# Shaping a minibinder to a DUF4296 protein

A single histidine sits in the helical surface we are looking at, with oily side chains to one side and charged ones to the other. It belongs to our target, a DUF4296 domain-containing protein from an unclassified Algoriphagus.

The target sequence is: MKSFLILSFCILTLAACNSGNRPKGLLSQDEMVEILIDIHVTEGLASAMPVSYDSSRVLYKLLEKDVFIEHEVSDSLFTQSMIYYLRDPAEMERIYSRVVDSLMVRDSVEGDLDKL

We start from this 72-residue minibinder: SRERIVRIVKDLERFASYRIEKIAEVLKDSGDPDLADRIASSLRSVMRRVTARVAAKSGDPEAKAAVEEFFA

Modelled complex:
């Protein structure tokens, strides 16, 4: 009982209670956007490396782990948050629209620099 | 730069495939057998829309082909 209370209490203190029915302790939309940007940036960089397909899959899993460590989140918490937002695909699409917009801006800036 | 856009599309598609598998494993014991299917369908739908939008904005036929090949 005390272990469950401590776990629930830690989750509550991390939550910026903003979503109507979002379970406490899940990642906010803003946090999801930041983590997803980093995941796709990191995996995009790794995909340019001359490694086999099987090796690249292992590398991607390790890079995702590093992103989760950097943001101080677990894969489990990220996965539970994905499941929550995917119950309403319009909400998840809004998250991914922000992610993609950021990735496209980064590509545009890098493309301009390449012209030099 | 076109190579970067194609890479973004392929990375989004690869991520979707991996996360669908992880989500199915997590929801295996959920007690709601339809939930895993609904979540997987939702992720495929979101990623199809998002990757199609990225490919369309780029105007790159290779990026459009990557989206069609992966989600066909």
């Amino acid at each position: 009982m005390k272990s469950f209370l401590i776990l629930s209490f830690c989750i509550l203190t991390l939550a910026a209670c903003n979503s109507g029915n979002r379970p406490k302790g899940l990642l906010s939309q803003d946090e999801m956007v930041e983590i997803l940007i980093d995941i796709h940036v990191t995996e995009g960089l790794a995909s340019a490396m001359p490694v086999s397909y099987d090796s690249s899959r292992v590398l991607y899993k390790l890079l995702e782990k590093d992103v989760f460590i950097e943001h101080e989140v677990s894969d489990s918490l990220f996965t539970q948050s994905m499941i929550y937002y995917l119950r309403d695909p319009a909400e998840m699409e809004r998250i991914y629209s922000r992610v993609v917009d950021s990735l496209m801006v980064r590509d545009s800036v890098e493309g301009d620099l390449d012209k030099l | 730069s076109r190579e970067r856009i194609v890479r973004i599309v392929k990375d989004l598609e690869r991520f979707a495939s991996y996360r669908i598998e992880k989500i199915a494993e997590v929801l295996k014991d959920s007690g709601d057998p339809d939930l895993a299917d609904r979540i997987a369908s939702s992720l495929r739908s979101v990623m199809r829309r998002v990757t199609a939008r990225v490919a369309a904005k780029s105007g790159d036929p290779e990026a459009k082909a990557a989206v069609e090949e992966f989600f066909a």

Every structure and outcome here comes from computation, so statements about binding are predictions, not measurements.

That histidine is the target's His40. The binder's first helix lays Leu12 and Phe15 against it, while the second helix covers the target from Ile83 to Val100. All mutations are in the binder, and each mutant is built on the best design so far and compared with it.

## Arg4Ala, Asp11Thr and Ser42Ala

Predicted binding is unchanged. Thr11 gains hydrogen bonds to the target's His40 and Glu43, but Ala4 gives up salt bridges to its Glu110 and Asp114, and Ala42 cannot hydrogen-bond to its Leu86 backbone. Gains and losses may cancel, and we keep the starting design.

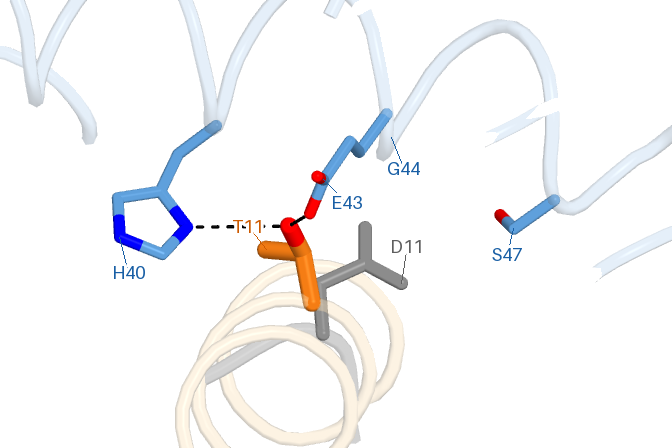
Asp11Thr beside His40, Glu43, Gly44 and Ser47, with the old side chain gray, the new one orange and target residues blue. Here and below, any dashes link polar atoms that lie close in one sampled model; only those that persist from model to model count as bonds in the text.

## Ile8Leu, Leu35Glu and Ser42Ala

This set is predicted to be harmless, though no help. Leu8 meets the target's Leu103 just as isoleucine does. Glu35 adds a salt bridge to the target's Arg87, while Ala42 again trades a hydrogen bond for contact with the target's Pro89. Nothing carries forward.

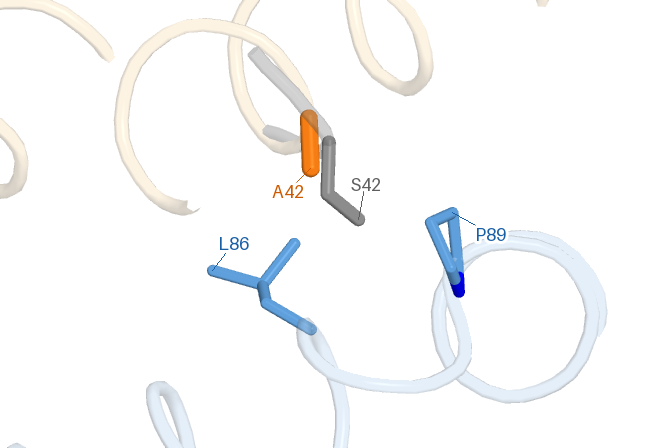
Ser42Ala near the target's Leu86 and Pro89.

## Arg14Leu, Ser42Trp and Arg53Val

Predicted affinity decreases sharply. Leu14 reaches the target's Glu43, Tyr53 and Arg57 but loses arginine's hydrogen bond to its Tyr60. Trp42 replaces another hydrogen bond with bulk, and Val53 makes no lasting contact. The binder's Ile8 and Leu12 also lose hydrophobic contacts, suggesting a disturbed fit.

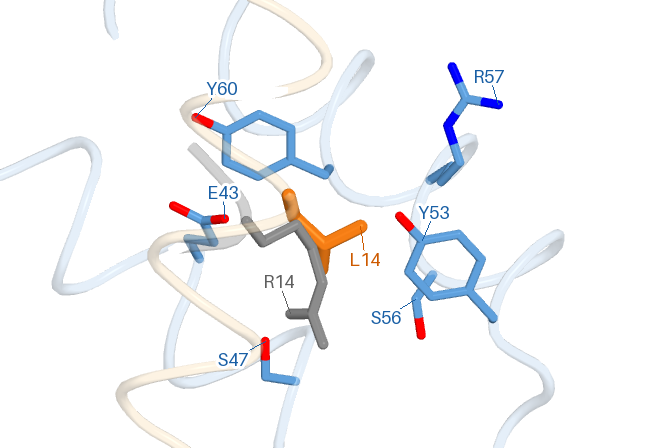
Arg14Leu among the target's Glu43, Tyr53, Arg57 and Tyr60.

## Arg4Ala, Ile5Val and Val50Ala

Here predicted binding is essentially unchanged. Ala4 drops its salt bridges, Val5 falls short of the target's Met104, and Ala50 keeps the target's Tyr96 but not Val100. The binder's Arg53 now meets that valine, perhaps compensating. The starting design stays.

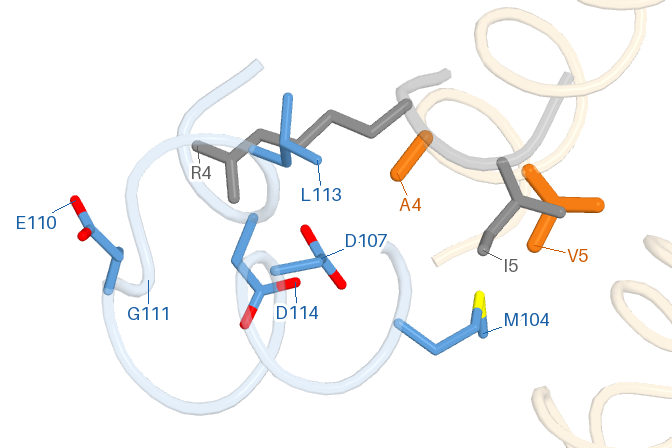
Arg4Ala and Ile5Val facing the target's Met104, Asp107, Glu110 and Asp114.

## Asp11Val, Phe15Tyr and Tyr18Arg

These mutations are predicted to be harmless, without earning a place. Val11 rests against the target's His40 and Glu43. Tyr15 keeps the target's Leu36, Ile39 and His40 but loses Phe78, Met82 and Tyr96. Arg18 pairs with the target's Glu43, yet also approaches its Arg57, where repulsion could offset the gain.

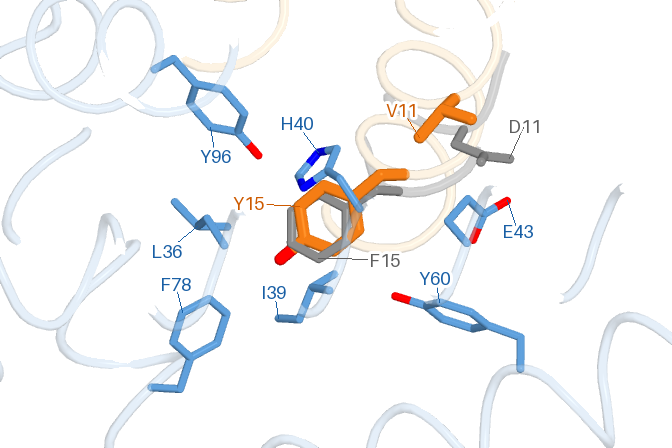
Phe15Tyr and Asp11Val around the target's Leu36, Ile39, His40 and Glu43.

## Arg7Gln, Asp11Tyr and Arg14Lys

This mutant is predicted to weaken binding. Gln7 lets go of the target's Ser47, and Lys14, though still positive, loses the hydrogen bond to its Tyr60. Tyr11 settles against the target's Gly44 and Ser47, apparently too little to make up the difference.

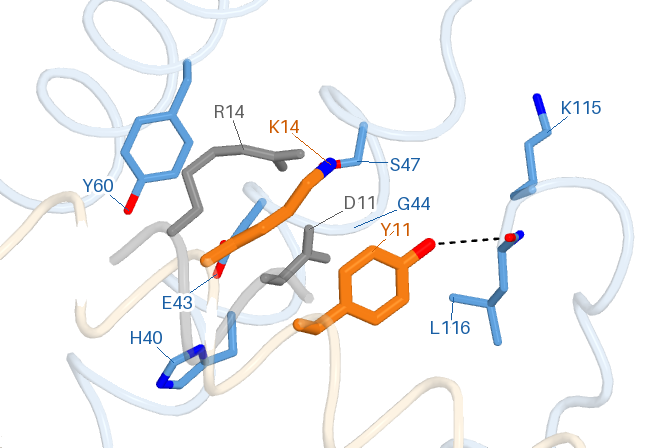
Asp11Tyr and Arg14Lys near the target's Gly44, Ser47 and Tyr60.

## Phe15Trp, Tyr18Glu and Lys22Val

Predicted binding is improved. Trp15 retains most of phenylalanine's hydrophobic neighbors and extends to the target's Glu43 and Tyr60. Its ring carries an NH, and it now hydrogen-bonds to that tyrosine. Glu18 exchanges contact with the target's Lys61 and Glu64 for a salt bridge to its Arg57, while Val22 only grazes the surface.

Tryptophan and glutamate both look well matched, though we cannot divide the credit. All three mutations carry forward into the new best design so far.

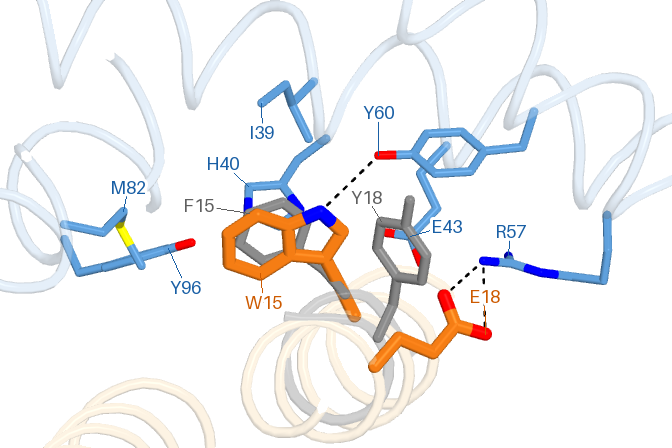
Phe15Trp and Tyr18Glu with the target's Ile39, His40, Glu43, Arg57, Tyr60 and Met82.

## Arg4Glu, Val46Met and Arg53Gln

Predicted affinity decreases steeply. Glu4 puts negative charge beside the target's Asp107, where arginine bridges to an acidic cluster. Gln53 loses the hydrogen bond to the target's Ser97 and the salt bridge to its Asp101 that Arg53 makes in this background. Met46 loses the target's Pro89. Removing positive charge opposite these acids is a plausible cause.

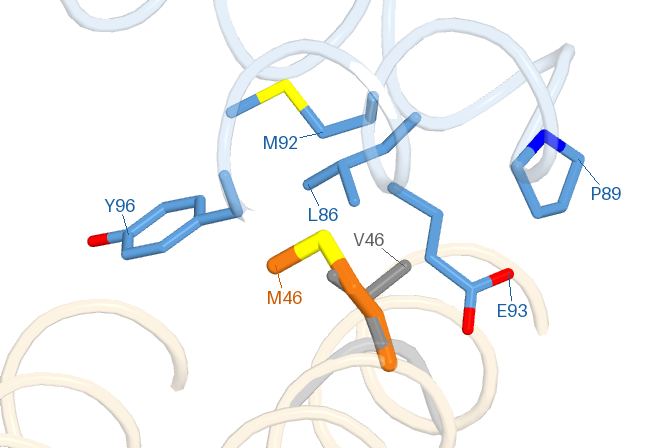
Val46Met against the target's Pro89, Met92, Glu93 and Tyr96.

## Asp11Leu, Trp15Ile and Arg53His

Together, these are predicted to be harmful. The smaller Ile15 no longer reaches the target's Leu36, Phe78 or Met82 and cannot hydrogen-bond to its Tyr60. Leu11 forfeits a hydrogen bond to the target's Ser47, and His53 fails to hold its Ser97 or Asp101. Any of these losses could contribute.

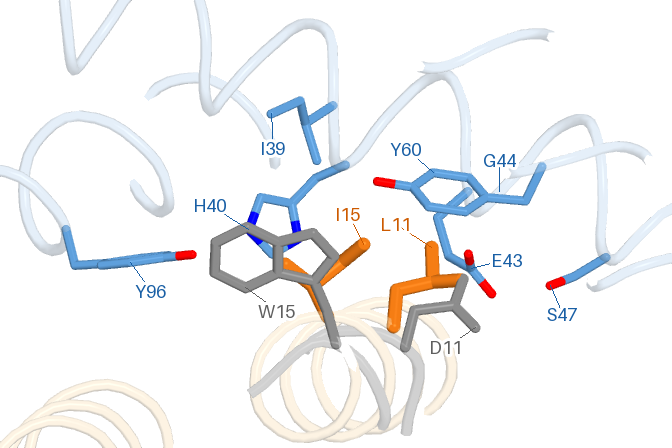
Trp15Ile and Asp11Leu near the target's Ile39, His40, Glu43 and Tyr60.

## Arg7Lys, Val50Ala and Ser58Thr

Predicted affinity increases. Where arginine simply leans on the target's Ser47, Lys7 hydrogen-bonds to that serine and to the Gly44 backbone, and touches Ala48. Ala50 withdraws from the target's Tyr96 and Val100, with the binder's Arg53 again picking up the valine. Thr58, in a loop, only brushes the target's Met104.

The lysine offers the clearest explanation, although it is not tested alone. We carry all three forward as the best design so far.

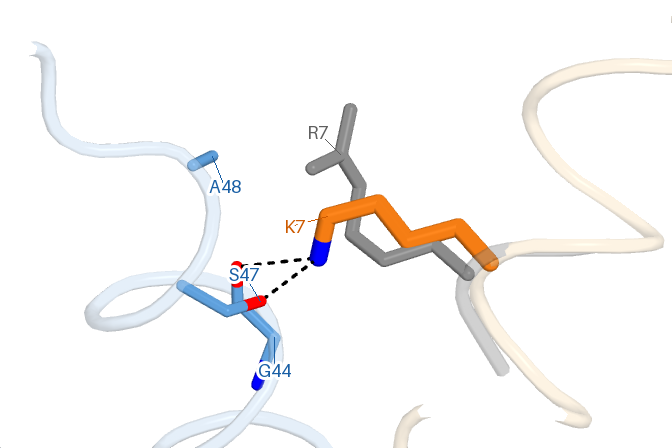
Arg7Lys beside the target's Gly44, Ser47 and Ala48.

## Leu35Glu, Arg38Glu and Glu68Asp

Predicted binding is reduced. Glu35 turns leucine's contact with the target's Arg87 into a salt bridge, and binder positions 38 and 68 stay clear of the target before and after. The contacts do not explain this outcome; a new salt bridge is evidently no guarantee.

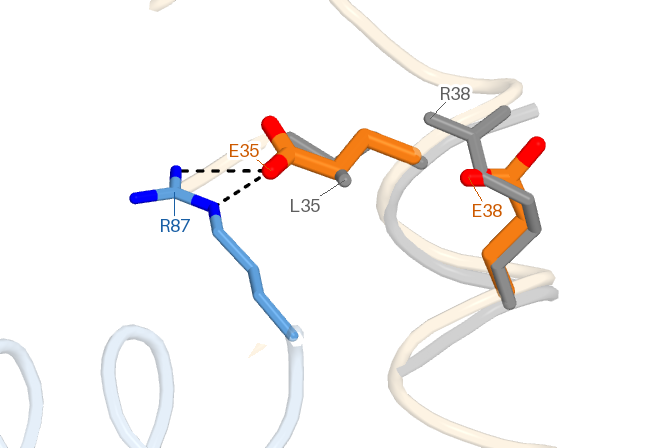
Leu35Glu and Arg38Glu, shown with the target's Arg87.

## Asp11Val, Leu35Glu and Ser42Ala

The combination is predicted to weaken binding. Val11 removes a charge conflict with the target's Glu43 but loses the hydrogen bond to its Ser47, and the binder's Lys7 loses its hydrogen bonds too. Glu35 pairs with the target's Arg87, while Ala42 surrenders its backbone hydrogen bond.

Each mutation has appeared in a neutral mutant of the starting design. The difference may be that there is now a polar network to disrupt.

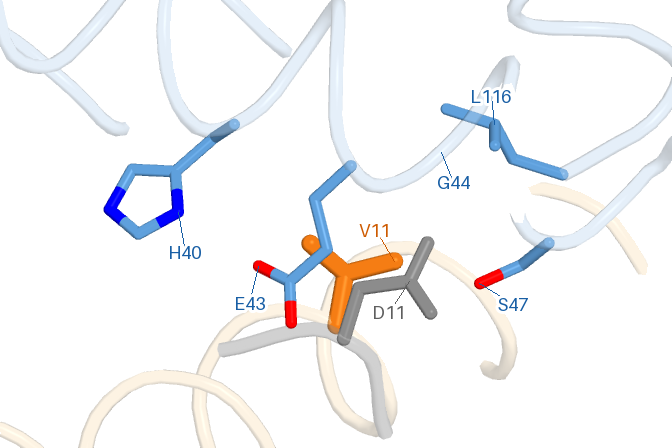
Asp11Val beside the target's His40, Glu43, Gly44 and Ser47.

## Glu18Arg, Ile23Leu and Ile39Leu

Predicted affinity decreases. Arg18 swaps salt bridges with the target's Arg57 and Lys61 for ones with its Glu43 and Glu64. Both leucines preserve the old contacts, and Leu39 adds the target's Ile83. Farther away, the binder's Arg4 and Lys7 lose contacts, so the charge reversal or altered branching may shift the first helix.

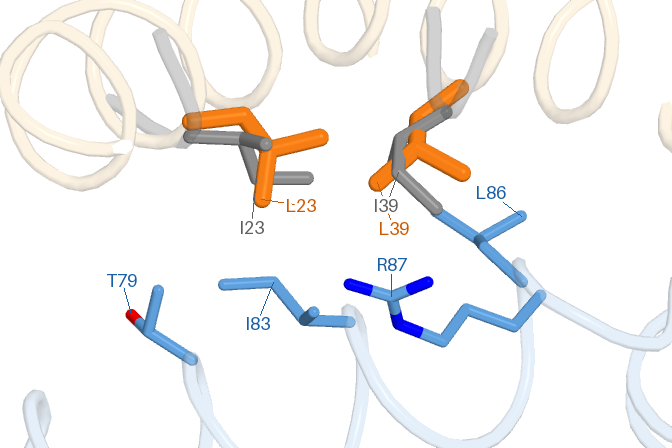
Ile39Leu and Ile23Leu near the target's Thr79, Ile83, Leu86 and Arg87.

## Arg4Ala, Arg14Gly and Arg53Gln

These mutations are predicted to be very harmful. Ala4 abandons the target's Asp107 and Asp114. Gly14 loses the target's Tyr53, and glycine also tends to destabilize helices. Gln53 hydrogen-bonds to the target's Ser97 and Asp101 but cannot form a salt bridge. Arg4Ala is tolerated in earlier mutants, so its cost may depend on context.

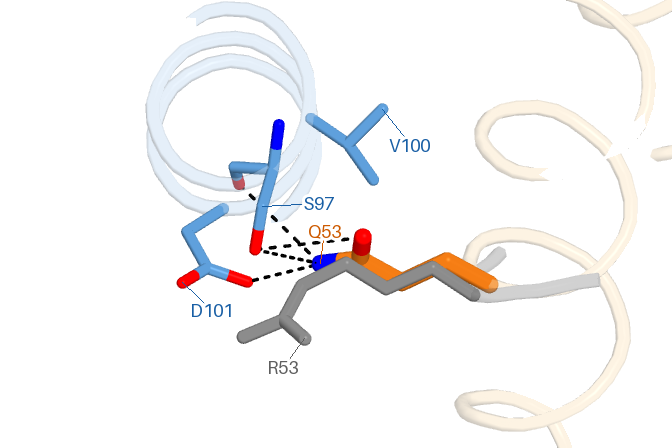
Arg53Gln with the target's Ser97, Val100 and Asp101.

## Leu27Lys, Met47Phe and Lys57Gln

Predicted binding is greatly reduced, and the mutant cannot be placed reliably on the target. We can only reason from what it replaces: Leu27 against the target's Ile83, Met47 against its Tyr96, and Lys57 paired with its Asp101. Charge at an oily contact, a rigid ring or the missing salt bridge could each be responsible.

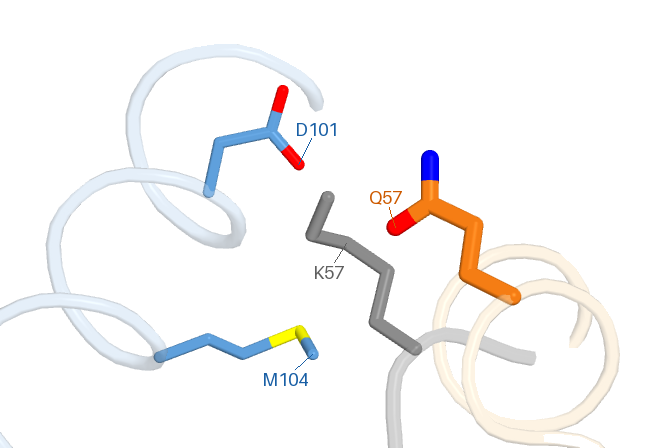
Lys57Gln, shown with the target's Asp101 and Met104.

## Arg14Gly, Arg53Gln and Lys57Asn

Predicted binding is reduced. Gly14 again loses the target's Tyr53, and Gln53 again makes neutral hydrogen bonds. Asn57 touches the target's Met104 instead, leaving its Asp101 without either positive partner. The drop is smaller than when Arg4Ala accompanies the same first two mutations, hinting that the binder's Arg4 matters more here than its Lys57.

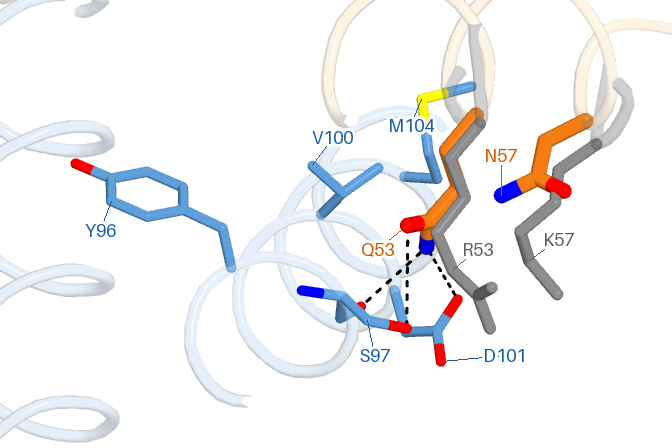
Arg53Gln and Lys57Asn near the target's Ser97, Val100, Asp101 and Met104.

## What this target wants

The best design overall combines Arg7Lys, Phe15Trp, Tyr18Glu, Lys22Val, Val50Ala and Ser58Thr. Its predicted binding is greatly improved over the start, and its interface is modelled with confidence.

Its sequence is: SRERIVKIVKDLERWASERIEVIAEVLKDSGDPDLADRIASSLRSVMRRATARVAAKTGDPEAKAAVEEFFA

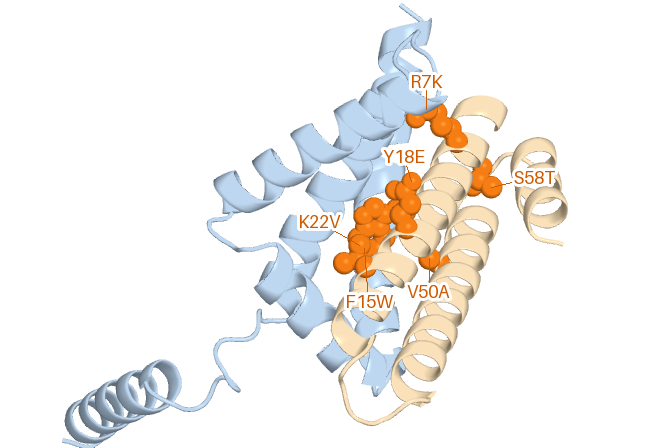
The final complex, with the target pale blue, the binder pale orange and side chains that differ from the start as orange spheres.

Remember that these mutations come in groups, so preferences at single positions are inferences. The predictions favor a large aromatic at binder position 15, with tryptophan spanning the target's Leu36, Ile39, His40, Phe78 and Met82 and hydrogen-bonding to Tyr60. Nearby, they favor Lys7 and Asp11 as polar partners for the target's Ser47, Glu18 opposite its Arg57 and Lys61, and a retained Arg14 beside its Tyr53.

They also favor positive side chains at binder positions 4, 53 and 57, facing the target's Asp107, Asp114 and Asp101. The binder's Arg19, never varied, bridges to the target's Glu64 and Asp75. Hydrophobic binder residues 23, 27, 39, 43, 46 and 47 cover the target from Met82 to Tyr96, with a small Ser42 bonding to the Leu86 backbone. Alanine suffices at binder position 50.

The predictions argue against stripping several arginines at once, placing an acid opposite the target's acidic cluster, shrinking the binder's tryptophan, or giving up established hydrogen bonds for extra oily contact.